Researcher: The target is an alpha/beta fold hydrolase from Paenibacillaceae.

Target sequence: MAMFTSNGIPIYYEIEGKGFPLIGIQGKDSNLDWWHPATRNALADKYRFIMLDNRGTGRSGHPAEEYGIADMATDVVGLMDELQIEKTYVLGQSMGGMLAQEVALQNPDRVEKLVLVCTTPGVARAALSSQMLELISGKVVLSSPQDSLRLLFPEWFIRDNPALMEQLTKLMQRYPIDQRTASIHDVAYQSFDSYDRLPAISVPTLVIHGEADWIFTPAHAEILAQRIPDAQLLMVPDAGHGVFLQAHERIIERLARFLTVLPLVSANSFVF

Starting minibinder: DLQRYWHTWNDRMLTVYIKFLESLDPDDPEVKKQLAIAKKARADNRRLFKAYKAKNGDDDSGTVPALPL

Folding the sequences together gives this model.
């Protein structure tokens, strides 16, 4: 449990495990408590798993001045500098995937490999799903936090996993977001666009996406995988926007094959 | 309130999408189709939001629920 100051903003972070660094970036309106405990344990078993509360979320500061995804990405690089990390794996999901893309674009020499989960090069870059159109036309009204879980999961998963749904509902209430911060994040989220810059992401990249994601349809993942030169794609059947929570075991297995265990650089390399 | 938050979020999303579509080839049949769909959805959301505000007032204060997007 630790804090550092990024551009005058206190940023909360946690580190679990040892080895080559892996920074996990959570999505919009969440925080590092959203990493499933099994995911945290599995990643910490192999890597130095570093997690942060993005500015405006959780235990981090809530600046009132407007900012974009690129500004939030500087907090991730600032955390690397605080921890004296020259190069890391970066894993981002949803809005955290937008931050991860910006980190890789602005700091190509600081990213060893990139993992993009349930994310997009830009919210407008693919046709909206029929479910999204129904929702955003105002014909469907989500009236409770439990109803918001329909954004993340197919109905069968919600029905079959009531204990997990209760836990996520409690997480949604633990660190409520103020309306000013929510508006700043909504604008940043909806304004982000990396489409034309994707060919400049030169590092090995794994794109992971749920086939049932209607927030960002699978077309978003296909765009990422096609336009990033060294990209692989894992499409997870029957998984929604909450793909990492829904299918953490399968994703962790795939990550183990993609994220090699790298030794720390040793000063001993110049010893006689 | 969650419903005011959704109507505002919806309008912003549709506006970004419409603006993007309007920057594309206006003679592309798929662009035409998507633009018509998006504009109808925005009109529907605006009509419903206006009706909601008339019934429930125009106060846009307080906290919002987490939307883990």
């Amino acid at each position: 449990m630790a804090m550092f100051t990024s551009n005058g903003i206190p940023i909360y972070y946690e580190i679990e495990g040892k080895g080559f660094p892996l920074i996990g970036i959570q999505g919009k309106d969440s925080n590092l408590d959203w990493w499933h405990p099994a995911t945290r344990n599995a990643l910490a078993d192999k890597y130095r798993f570093i997690m942060l509360d993005n500015r405006g979320t959780g235990r981090s500061g809530h600046p009132a001045e407007e900012y974009g995804i690129a500004d939030m990405a500087t907090d991730v690089v600032g955390l690397m500098d605080e921890l004296q990390i020259e190069k890391t794996y970066v894993l981002g999901q949803s809005m955290g995937g937008m931050l991860a893309q910006e980190v890789a674009l602005q700091n190509p020499d600081r990213v060893e490999k990139l993992v993009l989960v349930c994310t997009t090069p830009g919210v407008a870059r693919a046709a909206l799903s029929s479910q999204m159109l129904e929702l955003i036309s105002g014909k469907v009204v989500l009236s409770s936090p439990q109803d918001s879980l329909r954004l993340l999961f197919p109905e069968w998963f919600i029905r079959d996993n009531p204990a997990l749904m209760e836990q996520l509902t409690k997480l949604m209430q633990r660190y409520p977001i103020d309306q000013r911060t929510a508006s700043i994040h909504d604008v940043a989220y909806q304004s982000f666009d990396s489409y034309d810059r994707l060919p400049a992401i030169s590092v090995p990249t794994l794109v992971i996406h749920g086939e049932a994601d209607w927030i960002f349809t699978p077309a978003h993942a296909e765009i990422l995988a096609q336009r990033i030169p060294d990209a692989q794609l894992l499409m997870v059947p029957d998984a929604g926007h909450g793909v990492f929570l829904q299918a953490h075991e399968r994703i962790i297995e795939r990550l183990a094959r993609f994220l090699t265990v790298l030794p720390l650089v040793s000063a001993n390399s110049f010893v006689f | 309130d969650l419903q005011r938050y959704w109507h505002t979020w919806n309008d912003r999303m549709l506006t970004v999408y419409i603006k993007f579509l309007e920057s594309l080839d206006p003679d592309d049949p798929e662009v035409k189709k998507q633009l018509a769909i998006a504009k109808k959805a925005r009109a529907d959301n605006r009509r419903l939001f206006k009706a909601y505000k008339a019934k429930n007032g125009d106060d846009d204060s307080g906290t919002v629920p987490a939307l883990p997007l």

Modeller: All structures and changes in binding here are computed predictions, with no measurement to confirm them.

Researcher: The first candidate combines p.Trp9Phe and p.Ala66Gly. Trp9, in the binder's first helix, rests against target Ile136 and Asp186, while loop residue Ala66 touches target Met172. What happens?

Modeller: Predicted binding is improved, and this becomes the baseline. Phe9 keeps Asp186 but leaves Ile136, and Gly66 forms a backbone hydrogen bond with Met172. The smaller ring may fit better, or glycine may let the loop settle, but their effects cannot be separated.

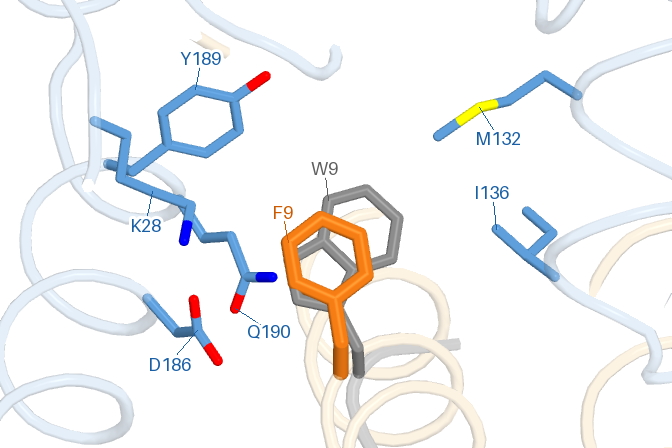
The site of p.Trp9Phe, with the old side chain gray, the new one orange, and target residues including Ile136, Asp186 and Tyr189 blue. Throughout, dashed lines are the polar contacts of just the one model drawn; some don't hold up in repeat predictions, and the text doesn't count them.

Researcher: What about p.Met13Ile? This helical methionine contacts target Val123 and Gln190.

Modeller: It is expected to hurt, so Met13 stays. Isoleucine keeps both contacts and adds target Ile136, while binder Leu69 loses target Tyr189. Perhaps flexible methionine fits better than a stiffer, branched side chain.

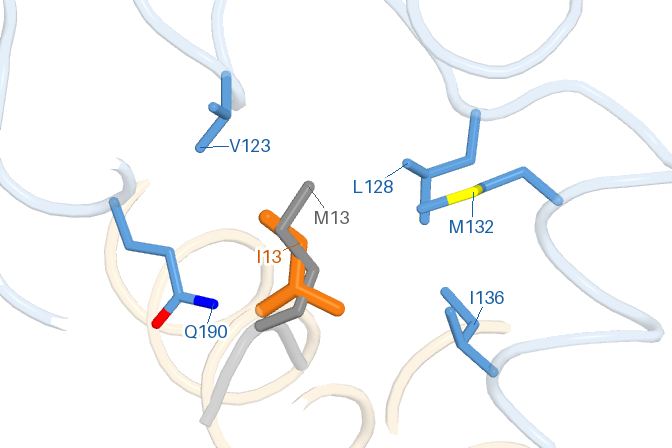
Binder mutation p.Met13Ile beside target Val123, Ile136 and Gln190.

Researcher: And p.Asn10Phe? Asn10, also in the first helix, hydrogen-bonds to the backbone of target Leu135 and touches Ile136.

Modeller: Predicted binding is stronger, and Phe10 joins the baseline. Its ring lies against target Met132, Leu135 and Ile136, and covering this nonpolar patch probably outweighs the lost hydrogen bond. Elsewhere, binder Tyr5 gains a hydrogen bond to target Asp29, though binder Leu2 and Gln3 lose contacts.

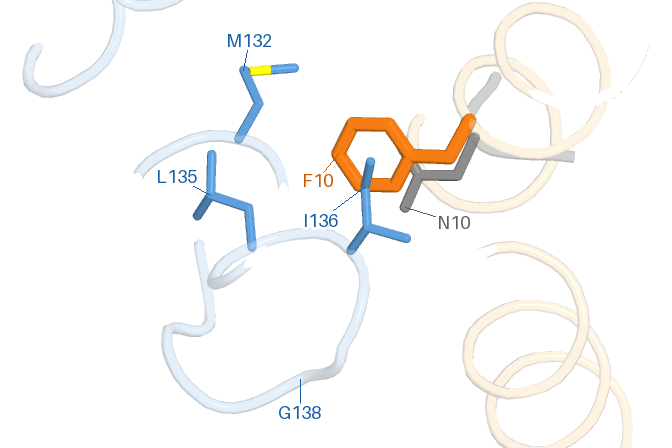
Binder mutation p.Asn10Phe with target Met132, Leu135 and Ile136.

Researcher: Binder Gln3 now only grazes target Val141, Leu142 and Ser143. What does p.Gln3Glu do?

Modeller: Predicted binding is unchanged, and Gln3 stays. The glutamate finds no lasting partner, which may explain why its charge matters little.

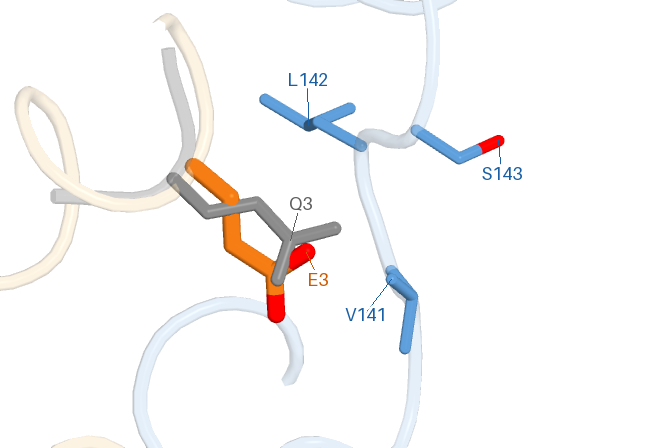
Binder mutation p.Gln3Glu near target Val141, Leu142 and Ser143.

Researcher: Take p.Phe20Tyr with p.Thr63Asp. Helical Phe20 lies against target Ala124 and Arg125, and loop residue Thr63 against target Ile177.

Modeller: The model finds this about as likely to bind, so the baseline stands. Tyr20 adds a hydrogen bond to Arg125, and Asp63 also reaches target Pro176. The new bond may merely replace one with water.

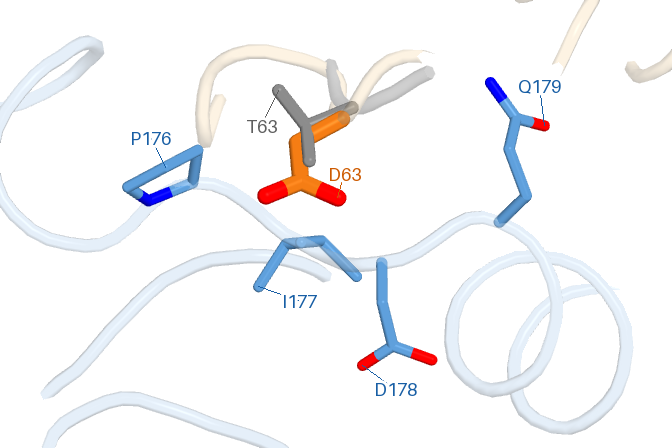
Binder mutation p.Thr63Asp beside target Pro176, Ile177, Asp178 and Gln179.

Researcher: Suppose p.Phe20Tyr comes with p.Val16Gln instead. Val16 sits a turn from Phe20, just brushing target Val123, Ala124 and Gln190.

Modeller: Predicted binding stays level, and neither is kept. Gln16 remains marginal, and Tyr20 keeps the ring's contacts without that hydrogen bond. The hydroxyl appears dispensable.

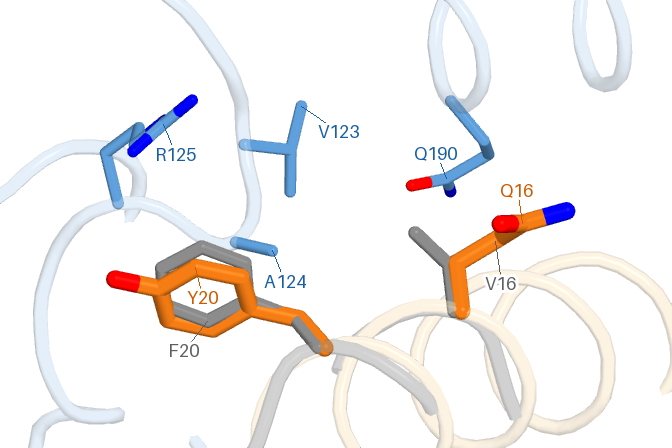
Binder mutations p.Phe20Tyr and p.Val16Gln with target Val123, Ala124, Arg125 and Gln190.

Researcher: How does p.Thr63Met fare, at the loop position touching target Ile177?

Modeller: It is expected to neither help nor hurt, so Thr63 stays. Methionine spreads across target Pro176, Ile177 and Asp178, but the wider contact brings no evident benefit.

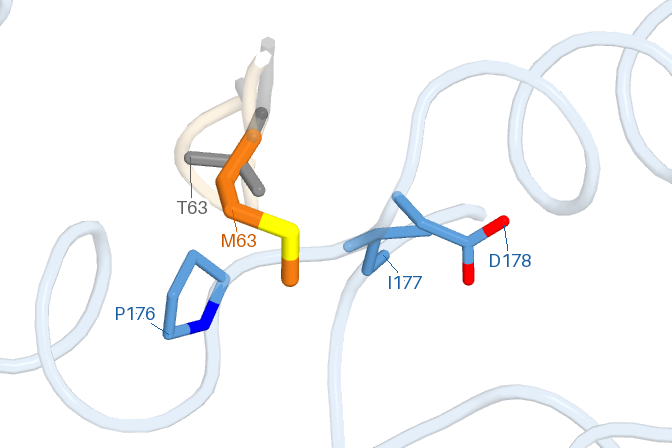
Binder mutation p.Thr63Met with target Pro176, Ile177 and Asp178.

Researcher: And p.Thr63Asp alone, replacing that same threonine?

Modeller: Predicted binding is again unchanged, as is the baseline. Aspartate touches target Pro176 and Ile177. Polar, nonpolar and charged residues fare alike here, suggesting that this stretch relies more on its backbone.

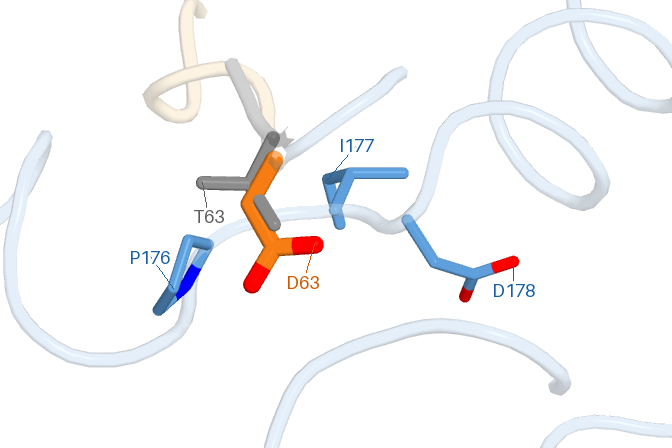
Binder mutation p.Thr63Asp with target Pro176, Ile177 and Asp178.

Researcher: In the first helix, Arg12 forms a salt bridge with target Asp186 and lies along Val187 and Gln190. What follows from p.Arg12Leu?

Modeller: The candidate is expected to bind about equally well, and Arg12 is retained. Leucine touches the same residues without the salt bridge, so packing may matter more than charge here.

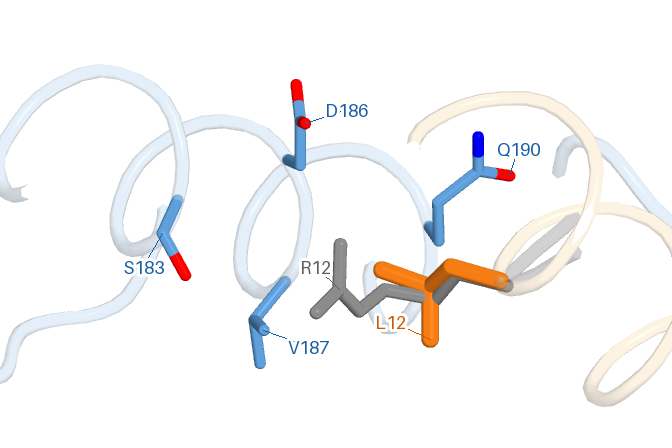
Binder mutation p.Arg12Leu near target Asp186, Val187 and Gln190.

Researcher: Consider p.Phe9Asn with p.Val16Met. Phe9 currently rests on target Asp186 and Tyr189, while Val16 hardly reaches the target.

Modeller: Predicted binding is greatly reduced, and both are dropped. Met16 reaches target Gln190, but Asn9 makes only glancing contacts, and binder Leu69 loses its packing against target Lys28 and Tyr189. Small, polar asparagine plausibly leaves the ring's space unfilled, although Met16 could contribute.

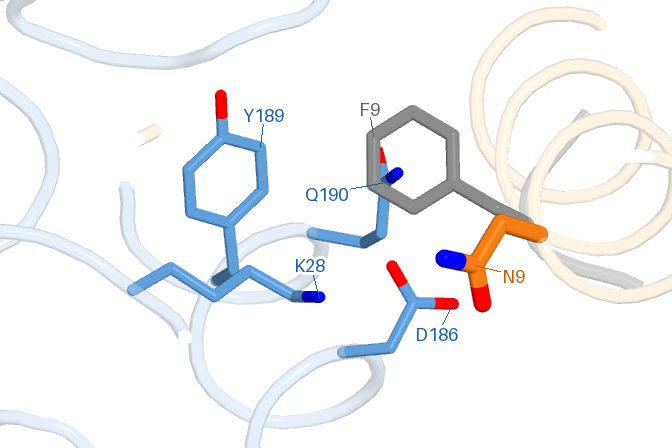
Binder mutation p.Phe9Asn with target Lys28, Asp186, Tyr189 and Gln190.

Researcher: What of p.Asp1Gln with p.Phe10Glu? Terminal Asp1 skims target Gln179, and Phe10 covers target Met132, Leu135 and Ile136.

Modeller: This is expected to be a much weaker binder, so the baseline holds. Gln1 hydrogen-bonds to Gln179, but Glu10 retains only Ile136, and binder Tyr5 loses hydrogen bonds to target Lys28 and Asp29. Placing a charge on the nonpolar patch is the likely cost, though that mutation is not isolated.

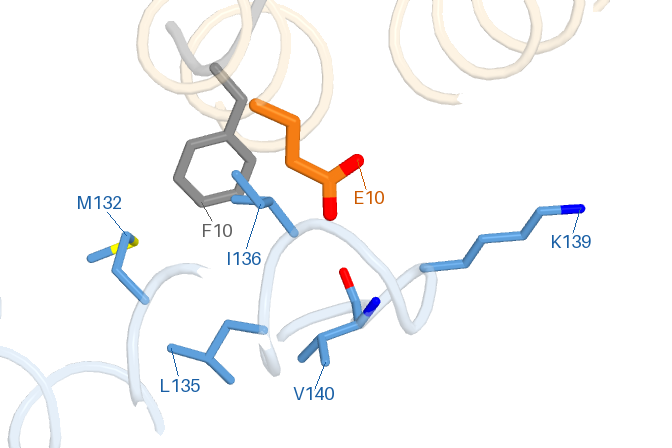
Binder mutation p.Phe10Glu beside target Met132, Leu135 and Ile136.

Researcher: On that same patch, what does p.Phe10Tyr do?

Modeller: It leaves predicted binding unchanged, and Phe10 stays. Tyrosine preserves the same contacts, supporting the idea that an aromatic ring suits this surface.

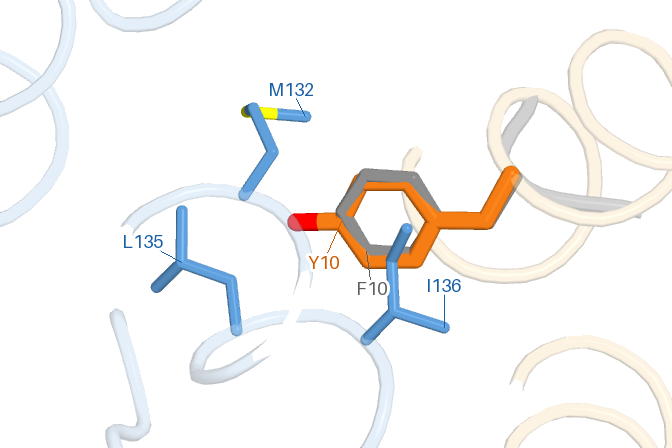
Binder mutation p.Phe10Tyr with target Met132, Leu135 and Ile136.

Researcher: How about p.Thr8Ser with p.Tyr17Glu, both in the first helix? Thr8 scarcely meets target Asp186, while Tyr17 leans on target Ala124 and Leu128.

Modeller: By the model, this is less likely to bind, and neither is carried forward. Ser8 stays peripheral, and Glu17 keeps only Leu128. Glutamate probably covers those nonpolar residues less well than a ring, though serine's lower helix preference may also count.

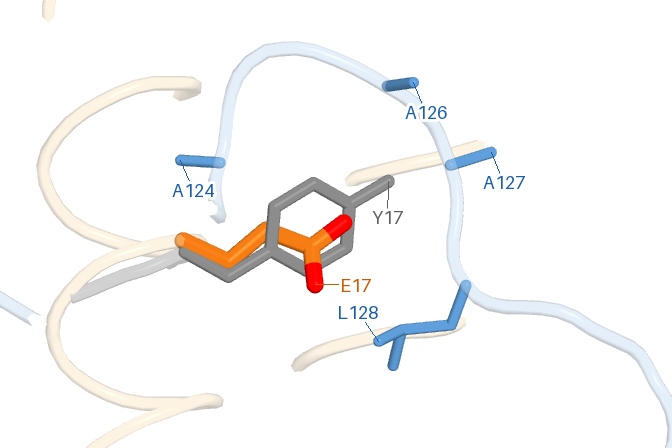
Binder mutation p.Tyr17Glu near target Ala124 and Leu128.

Researcher: And p.Trp6Leu with p.Thr8Lys, in the same helix? Trp6 contacts target Leu151, and Thr8 grazes target Asp186.

Modeller: The pair is expected to help, and both enter the baseline. Leu6 sits against target Leu142, whose backbone gains a hydrogen bond from binder Gln3, while Lys8 only brushes target Gln179. Some contacts disappear, including binder Phe10's with target Met132. The smaller leucine may seat the helix better, or lysine may stabilize it; the contacts do not settle which.

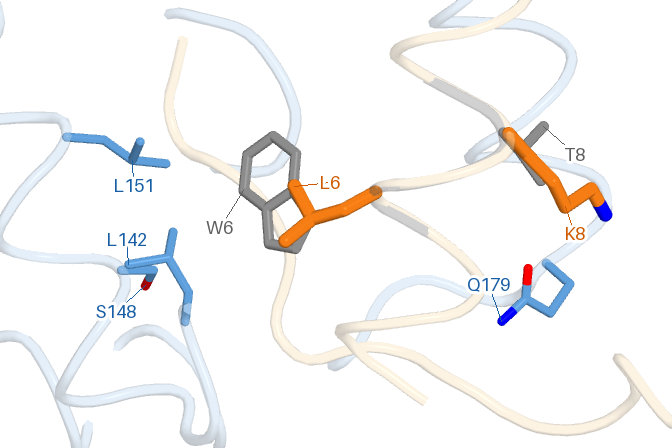
Binder mutations p.Trp6Leu and p.Thr8Lys with target Leu142, Leu151 and Gln179.

Researcher: Binder loop residue Gly62 shares a backbone hydrogen bond with target Gln179. What happens with p.Gly62Gln?

Modeller: Predicted binding is about the same, so Gly62 remains. Glutamine keeps that bond, presumably because it needs no particular side chain.

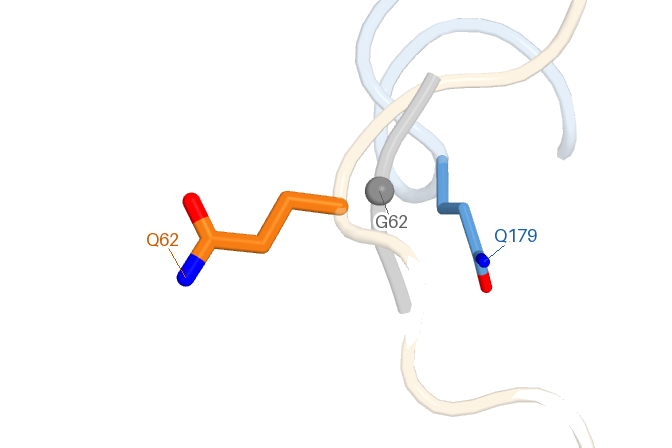
Binder mutation p.Gly62Gln beside target Gln179.

Researcher: Which design comes out best overall?

Modeller: The one carrying p.Trp6Leu, p.Thr8Lys, p.Trp9Phe, p.Asn10Phe and p.Ala66Gly. Its predicted binding is much stronger than the starting design's, and its interface is modelled with confidence.

Final sequence: DLQRYLHKFFDRMLTVYIKFLESLDPDDPEVKKQLAIAKKARADNRRLFKAYKAKNGDDDSGTVPGLPL

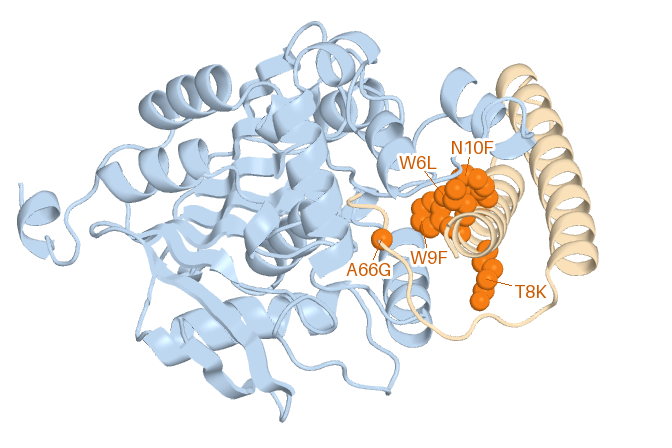
The whole final complex, with the target pale blue, the binder pale orange, and side chains that differ from the start as orange spheres.

Researcher: What does this target want from a binder?

Modeller: The predictions favor a largely nonpolar face on the first helix. The clearest case is Phe or Tyr at position 10, against target Leu135 and Ile136. Methionine is preferred over isoleucine at 13. Paired mutations suggest, less firmly, Phe9 against target Asp186 and Tyr189, Tyr17 against target Ala124 and Leu128, and Leu6 against target Leu142.

Binder Tyr5 supplies hydrogen bonds to target Lys28, Asp29 and Asp186, and the tail attaches through its backbone and the packing of Pro68 and Leu69, though no candidate varies these residues. The substitutions at binder positions 3, 12, 20, 62 and 63 are tolerated without predicted gain, even when they add contacts. The changes to avoid, each seen alongside another mutation, are replacing the ring at 9 with asparagine or those at 10 and 17 with glutamate.